# Fitting a nanobody to the surface of YbeY

How can a binder cover a surface where acidic side chains sit among aromatic and aliphatic ones? Pushing water off a greasy patch pays, but pushing it off a charge costs energy unless a partner takes its place. The target posing this problem is the endoribonuclease YbeY from Cyanophyceae, and the binder is a nanobody. All structures and binding outcomes here are computed, and none has been tested by experiment.

Target sequence: MALLDLTVQMACSDRLPDLPWQDWLDRWLTDIQPQLPEDWQAPTYEACLRFVDDAEIQQLNRDYRQLDKPTDVLAFAALEDELALGFDPEEPLYLGDVIISVPTAQRQAQGHALETELVWLSAHGLLHLLGWDHPNEEQLAAMLTQQERWLQLVAVPVPPRWLDEVSQPPSSEP

Starting nanobody: QVQLVESGGGLVQAGGSLRLSCAASGSTSRIFSMGWYRQAPGKQRELVAAIYGKGPKIYADSVKGRFTLSRDNAKNTVYLQMNSLKPEDTAVYYCNVKLRRQYWGQGTQVTVSS

Backbone model:
Amino acid sequence: MALLDLTVQMACSDRLPDLPWQDWLDRWLTDIQPQLPEDWQAPTYEACLRFVDDAEIQQLNRDYRQLDKPTDVLAFAALEDELALGFDPEEPLYLGDVIISVPTAQRQAQGHALETELVWLSAHGLLHLLGWDHPNEEQLAAMLTQQERWLQLVAVPVPPRWLDEVSQPPSSEP
Amino acid sequence: QVQLVESGGGLVQAGGSLRLSCAASGSTSRIFSMGWYRQAPGKQRELVAAIYGKGPKIYADSVKGRFTLSRDNAKNTVYLQMNSLKPEDTAVYYCNVKLRRQYWGQGTQVTVSS
């Protein structure tokens, strides 16, 4: 019996390979569940992974974050919102929705397969649904490290190129 | 502890209109999302339209421009206005409400005759 019941929605123009999203996100959730707060423990979880074109994610980004431009991933977390107060510990928990732009992911996949980028973004989105955030460099590094671990868990290599392209700290710190 | 009351389904000729309504009651603090899914015989349940509590709406490609989702926040009610109905819109339509968990209505049949 899977821990995560994932709904995968294909709402993009490009045809994507049939990847095992349900299995992969279930394995990631199983891996991290012992670390979740007691309030977030449940016998099963539910989430949605939605693949879209730039137009839809731009509209969502505008309406949700007030940024009228495409983005690679949006995470609508149900557990972090005050809307998620109150629960029955014996019932499934809804984690939220991860929305990924396929065209943006394609543009970002420089030197690796589109599929690898989509897996990377899916891992990023799931961590956001689970309350992870990156307001500073330390938390960003922790989040990226967890994403690398999760990709390795499902035998998807993390491309070295994107790690090499991260801006270095200023060489002369004032 | 959330109860959903659906209404508005039925039989309509192609090109016609219907309006579905779903009211959420009970322990309804702040709702994460409300919307509609549909399931035709032999097919998987699919998203039709949803509105997040923070305002954004999403629609299935097959209904964009024909269906309009709206929400009355005071009544925790979502409405689906379905215009220019086609036979392929024939399905059972399920209200879906998500808080910390999700709730489903009992379903309402929409039948579009040619």
């Amino acid at each position: 019996m899977a821990l995560l019941d994932l709904t995968v929605q294909m709402a993009c123009s490009d045809r994507l390979p049939d990847l095992p999203w349900q299995d992969w996100l279930d394995r990631w959730l199983t891996d991290i569940q012992p670390q979740l707060p007691e309030d977030w423990q449940a016998p099963t979880y539910e989430a949605c992974l939605r693949f879209v074109d730039d137009a839809e994610i731009q509209q969502l980004n505008r309406d949700y974050r007030q940024l009228d431009k495409p983005t690679d991933v949006l995470a609508f977390a149900a557990l972090e919102d005050e809307l998620a107060l109150g629960f029955d510990p014996e019932e499934p928990l809804y984690l939220g929705d991860v929305i990924i732009s396929v065209p943006t992911a394609q543009r970002q996949a420089q030197g690796h397969a589109l599929e690898t980028e989509l897996v990377w973004l899916s891992a990023h989105g799931l961590l956001h649904l689970l309350g992870w955030d990156h307001p500073n460099e330390e938390q960003l590094a922790a989040m990226l490290t967890q994403q690398e671990r999760w990709l390795q868990l499902v035998a998807v290599p993390v491309p070295p190129r994107w790690l090499d392209e991260v801006s270095q700290p200023p060489s002369s710190e004032p | 502890q959330v109860q959903l009351v659906e209404s508005g389904g039925g039989l309509v000729q192609a090109g016609g209109s219907l309006r579905l309504s779903c009211a959420a009651s009970g322990s309804t603090s702040r709702i994460f999302s409300m919307g509609w899914y549909r399931q035709a015989p032999g097919k998987q349940r699919e998203l039709v339209a949803a509105i997040y509590g923070k305002g954004p709406k999403i629609y299935a490609d097959s209904v964009k421009g024909r269906f309009t989702l709206s929400r009355d926040n005071a009544k925790n009610t979502v409405y689906l206005q379905m215009n220019s109905l086609k036979p392929e819109d024939t399905a059972v339509y399920y209200c879906n409400v998500k808080l910390r968990r999700q709730y489903w209505g009992q379903g309402t049949q929409v039948t579009v005759s040619s």

Numbering runs sequentially along each chain, not by an antibody scheme. Every swap is in the binder, and each variant is compared with the parent sequence, the best design up to that point.

## 1. R30→G and G53→S

Binder R30, in CDR1, forms a salt bridge with target E82 and rests against L83. Binder G53, in CDR2, has no lasting contact. Are these swaps likely to harm binding?

Prediction: No, they are likely beneficial, and both enter the parent sequence. Neither new residue holds a target contact, so the contacts do not explain the gain, and neither swap can be credited alone. The salt bridge appears dispensable.

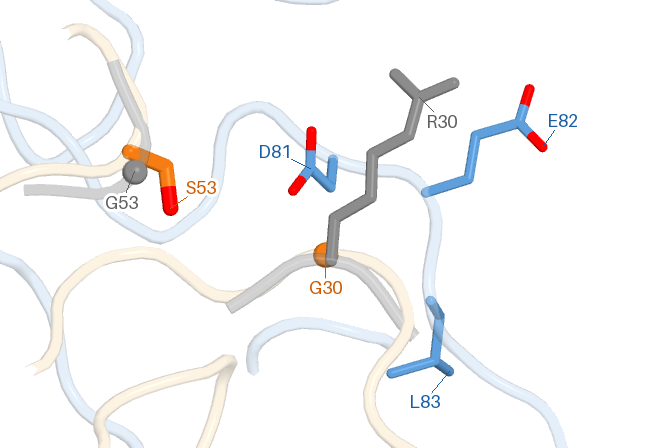
R30→G and G53→S with target D81, E82 and L83; in the close-ups, old side chains are gray, new ones orange and target residues blue. In every panel, a dashed line is a polar contact in that particular model; the text counts only contacts that most of the models share.

## 2. I58→S

Binder I58, in CDR2, lies against L60 on a target helix. Would serine disrupt binding?

Prediction: Yes, binding is weakened, and isoleucine stays. S58 hydrogen-bonds to target E56 but leaves L60. Elsewhere, binder D61 comes near the like-charged target D53, binder F32 loses touch with target D97, and binder R101 reaches target P92. An exposed hydrogen bond probably cannot repay the lost hydrophobic contact.

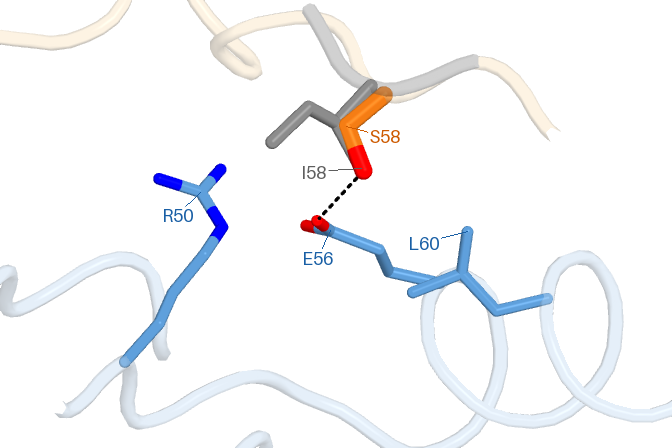
I58→S with target R50, E56 and L60.

## 3. Y52→D and L99→T

Binder Y52, in CDR2, presses on target strand residues F76 and D97 and hydrogen-bonds to D97. Binder L99, in CDR3, only grazes target A78 and Y94. Does the nanobody bind better with these swaps?

Prediction: No, far worse, and both are dropped. No reliable binding pose emerges. Replacing a ring with a carboxylate next to target D97 is a plausible cause, although the pairing leaves the blame unassigned.

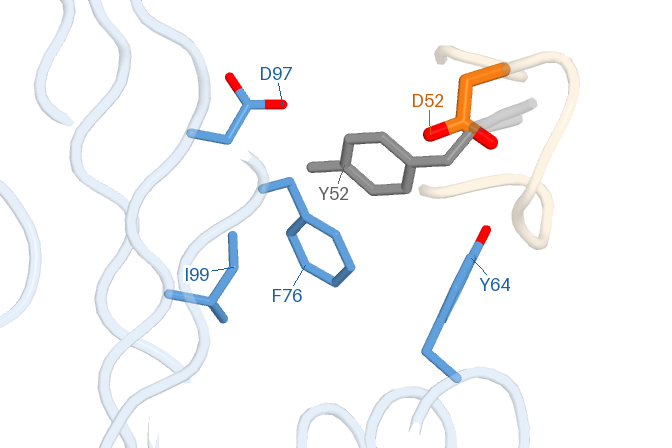
Y52→D with target Y64, F76, D97 and I99.

## 4. F32→R and R101→V

Binder F32, in CDR1, nestles among target F76, A77, A78, Y94, G96 and D97. Binder R101, in CDR3, lies along target E91 and forms a salt bridge with it. Statement: these swaps would impair recognition. True?

Prediction: True, severely, and neither is kept. The nanobody cannot be placed with confidence. One swap brings a charge to a largely nonpolar patch and the other removes an ion pair, so either could be responsible.

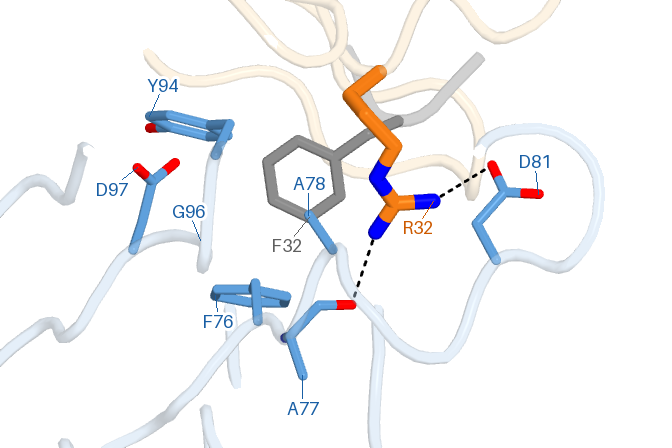
F32→R with target F76, A77, A78, Y94, G96 and D97.

## 5. K54→D

Binder K54, in CDR2, leans on target Y64, hydrogen-bonds to it and forms a salt bridge with target E80. Is aspartate likely to harm binding?

Prediction: Yes, it is likely harmful, and lysine stays. D54 still touches Y64, but both polar links disappear. Reversing the charge presumably turns attraction to E80 into repulsion.

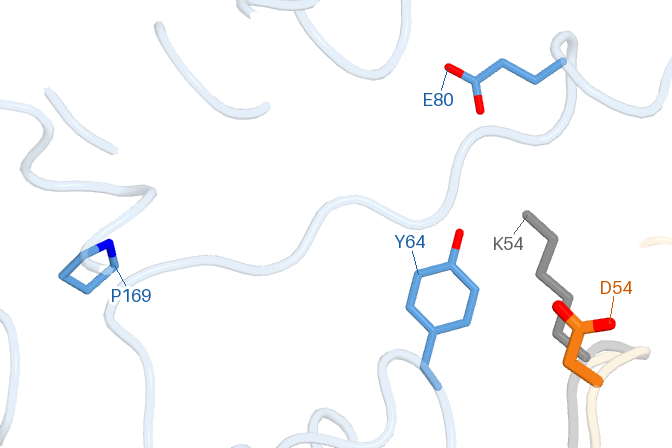
K54→D with target Y64, E80 and P169.

## 6. R100→V

Binder R100, in CDR3, lies across target L83 and L93, hydrogen-bonds to the backbone of D39 and pairs its own backbone with that of Y94. Would valine disrupt binding?

Prediction: Yes, drastically, and the swap is discarded. The model finds no trustworthy pose. Valine could in principle keep the backbone pairing, which suggests that the long side chain matters for reaching across the target's loops.

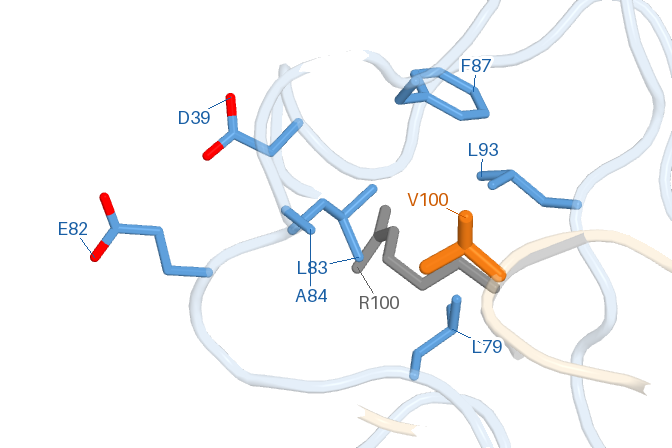
R100→V with target D39, L83, F87 and L93.

## 7. K54→P

The parent sequence still has K54 against target Y64, with a hydrogen bond to it and a salt bridge to E80. Does the nanobody bind better with proline here?

Prediction: No, far worse, so lysine remains. P54 retains only the contact with Y64. Binder P56 also loses target F76 and binder R100 loses target L93, though binder D61 is no longer close to the like-charged target E56. Proline fares worse than aspartate, perhaps because it strains the loop as well as removing the positive charge.

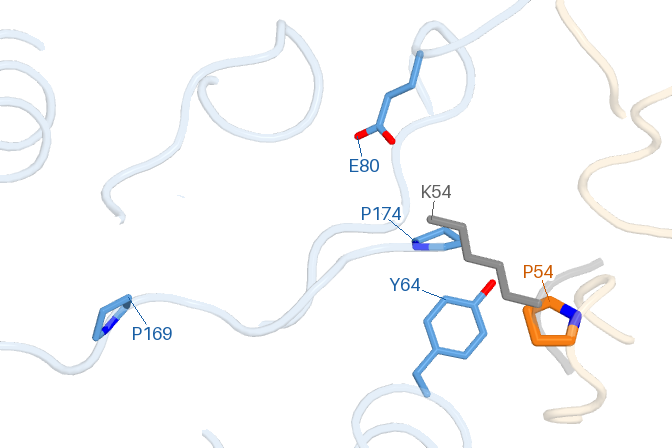
K54→P with target Y64, E80, P169 and P174.

## 8. Y59→F

Binder Y59, in CDR2, only brushes target R50 in the parent sequence. Statement: phenylalanine would impair recognition. True?

Prediction: Not true; recognition would improve, and F59 is carried forward. The new residue makes only glancing contact with target R50 and E56. The hydroxyl seems unnecessary, but these contacts give no clear reason why removing it helps.

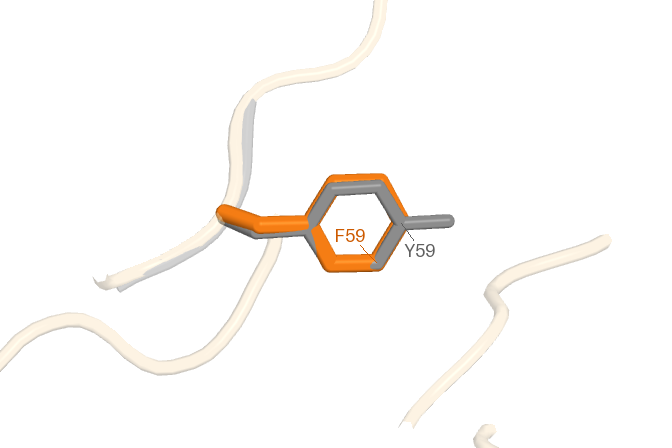
Y59→F, with no target residue near enough to be drawn.

## 9. F32→Y

Binder F32 sits against target F76, A77, A78, Y94, G96 and D97. Is adding a hydroxyl to its ring likely to harm binding?

Prediction: Yes, it is likely harmful, and phenylalanine stays. Y32 keeps all these neighbors and adds hydrogen bonds to target D97 and to the backbone at F76 and D97. The contacts alone would suggest a gain. Possibly the snug site makes dehydrating and accommodating the hydroxyl cost more than the bonds return.

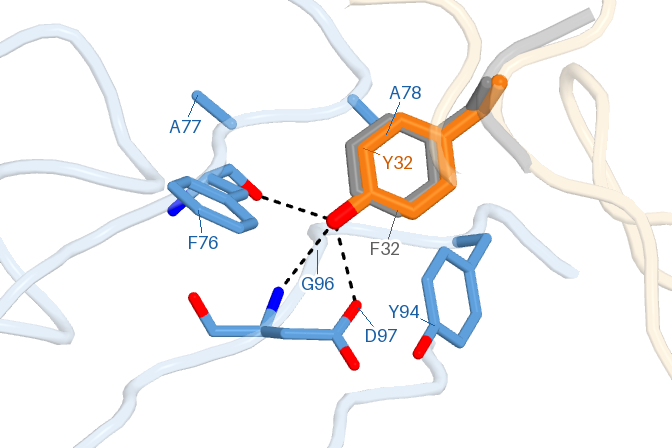
F32→Y with target F76, A77, A78, Y94, G96 and D97.

## 10. Y52→N

Binder Y52 covers target F76 and D97 while hydrogen-bonding to D97. Would asparagine disrupt binding?

Prediction: Yes, severely, and tyrosine is retained. No convincing pose remains. Asparagine can donate a hydrogen bond, but it probably lacks the reach to supply this one and the surface to cover F76.

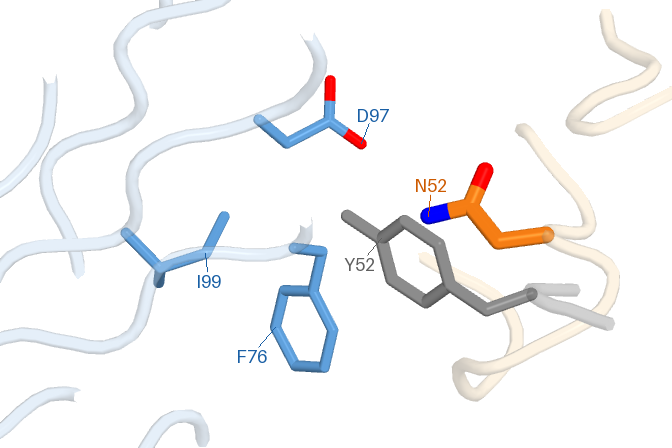
Y52→N with target F76, D97 and I99.

## 11. Y52→L

The same tyrosine offers its ring to target F76 and a hydrogen bond to D97. Does the nanobody bind better with leucine?

Prediction: No, far worse, and the parent sequence stands. Again the complex has no dependable pose. Hydrophobic bulk appears insufficient, since leucine has neither a flat ring nor a donor for D97.

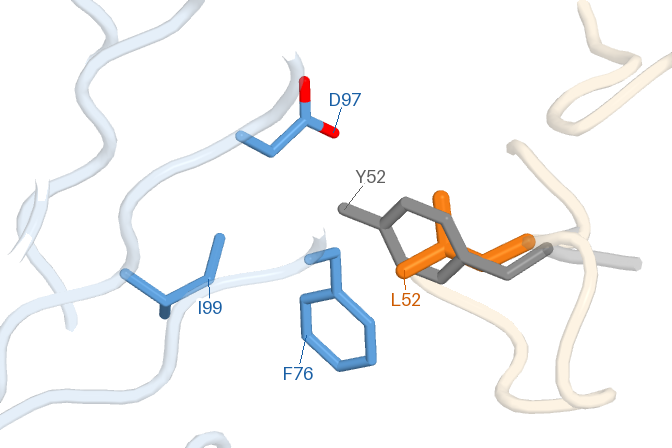
Y52→L, laid onto the earlier design's pose, with target F76, D97 and I99.

## 12. S27→G and P56→I

Binder S27, in CDR1, just skims target F87. Binder P56, in CDR2, tucks against target D63, Y64 and F76. Statement: these swaps would impair recognition. True?

Prediction: True, greatly, and both are set aside. The binding position becomes uncertain. Proline may both shape CDR2 and fit compactly against the two aromatic rings, but glycine could also loosen CDR1, and the effects cannot be separated.

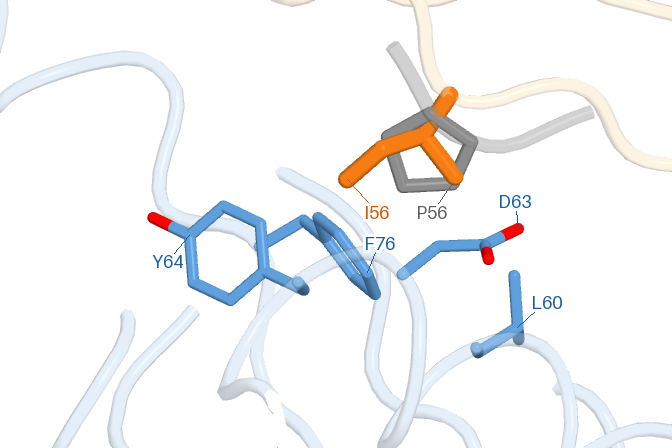
P56→I with target L60, D63, Y64 and F76.

## 13. S33→Q

Binder S33, in CDR1, makes no persistent contact with the target. Is glutamine likely to harm binding?

Prediction: No, it is likely beneficial, and Q33 joins the parent sequence. It hydrogen-bonds to target D97, while binder F32 gives up its contact with that residue. The longer side chain seems to give the carboxylate another partner without displacing binder Y52.

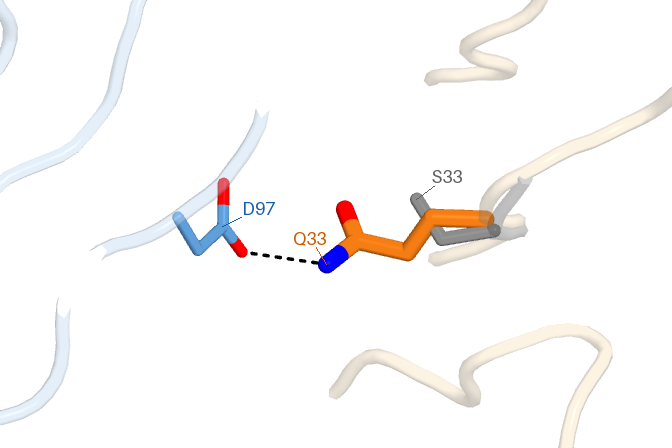
S33→Q with target D97.

## 14. R100→K

Binder R100 now rests on target L83, F87 and L93 and pairs backbones with Y94. Would lysine disrupt binding?

Prediction: Yes, binding is weakened, and arginine stays. K100 preserves the backbone pairing and the L83 contact but loses F87 and L93. With the charge unchanged, arginine's broad, flat guanidinium group is the likely advantage. Lysine's length may explain why it suffers less than valine.

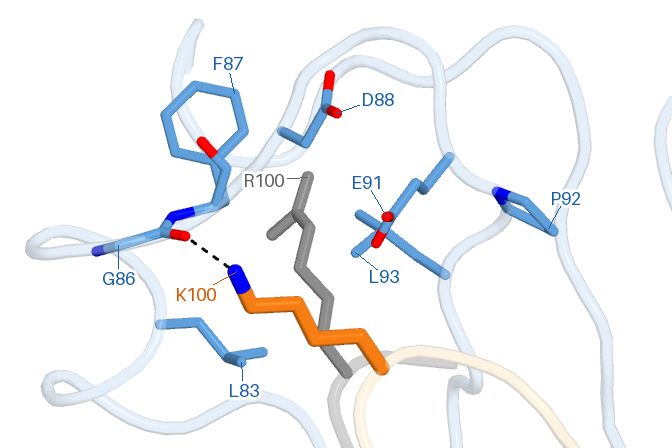
R100→K with target L83, F87 and L93.

## 15. Y52→F

Binder Y52 still lies on target F76 and D97, and now shares D97 as a hydrogen-bond partner with binder Q33. Does the nanobody bind better with phenylalanine?

Prediction: No, far worse, and tyrosine is kept. F52 touches both target residues but cannot form the hydrogen bond. Only the hydroxyl differs, so covering D97 without bonding to it seems very costly, even with Q33 present.

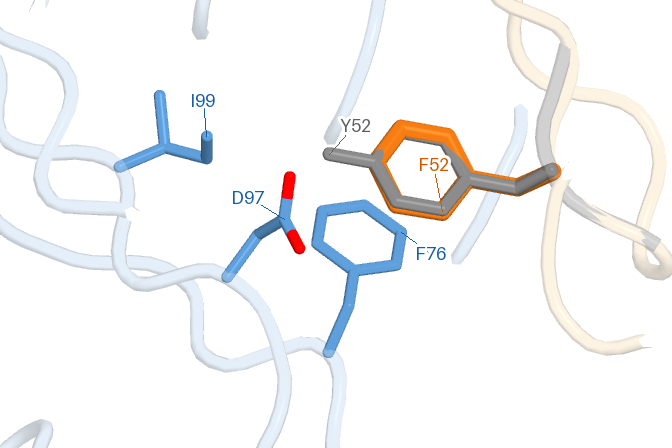
Y52→F with target F76, D97 and I99.

## 16. K54→E

Binder K54 now leans on target Y64 and forms a salt bridge with E80. Statement: glutamate would impair recognition. True?

Prediction: True, recognition would be impaired, and lysine stays. E54 keeps Y64 but loses the salt bridge. Binder F32, I58 and R100 pick up target D97, R50 and A84 respectively, while binder R101 loses target P92. All three replacements at position 54 touch Y64 yet fare worse, pointing to the positive charge as what matters.

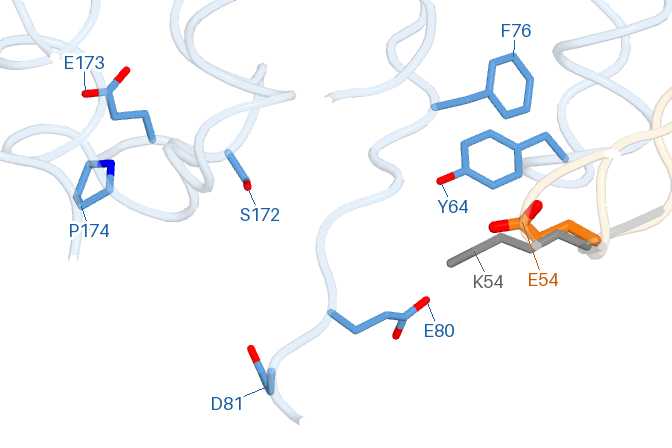
K54→E with target Y64, F76, E80 and D81.

## What this target wants from a binder

The best design carries R30→G, G53→S, Y59→F and S33→Q. Its modelled interface is confident, and it is predicted to bind far better than the starting nanobody.

Final sequence: QVQLVESGGGLVQAGGSLRLSCAASGSTSGIFQMGWYRQAPGKQRELVAAIYSKGPKIFADSVKGRFTLSRDNAKNTVYLQMNSLKPEDTAVYYCNVKLRRQYWGQGTQVTVSS

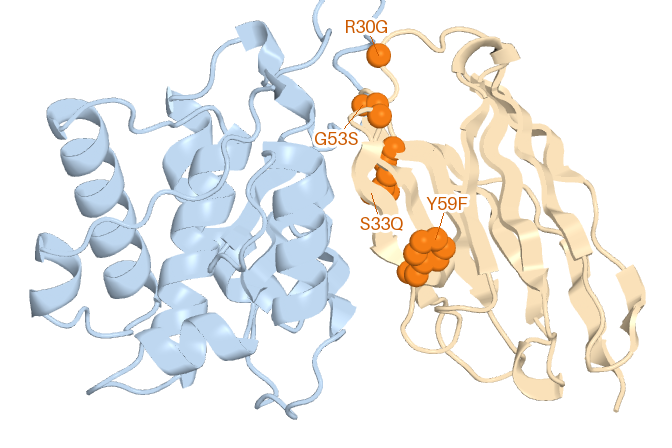
The whole final complex, with the target pale blue, the binder pale orange and side chains that differ from the start as orange spheres.

The predictions favor an interface centered on target F76 and D97. Binder position 52 needs tyrosine, with both ring and hydroxyl, while position 32 prefers the plain ring of phenylalanine. Glutamine at 33 adds a second hydrogen bond to D97.

Around this center, they favor binder K54 opposite target E80, a hydrophobic I58 against target L60, and binder R100 spread over target L83, F87 and L93. Binder F59 is preferred to tyrosine for unclear reasons, and its backbone hydrogen-bonds to target R50 in the final model. Binder P56 and R101 look worth keeping, though each is swapped only alongside another residue. The links from binder K64 to target E56 and binder Q102 to target E46 persist but are untested.

The predictions argue against acids or proline at binder position 54, smaller side chains at 100, and every replacement tried at 52. They also discourage adding hydrogen bonds indiscriminately: S58 and Y32 both gain them yet are predicted to bind worse. A polar group seems to help most where it meets a partner without sacrificing or crowding a nonpolar contact.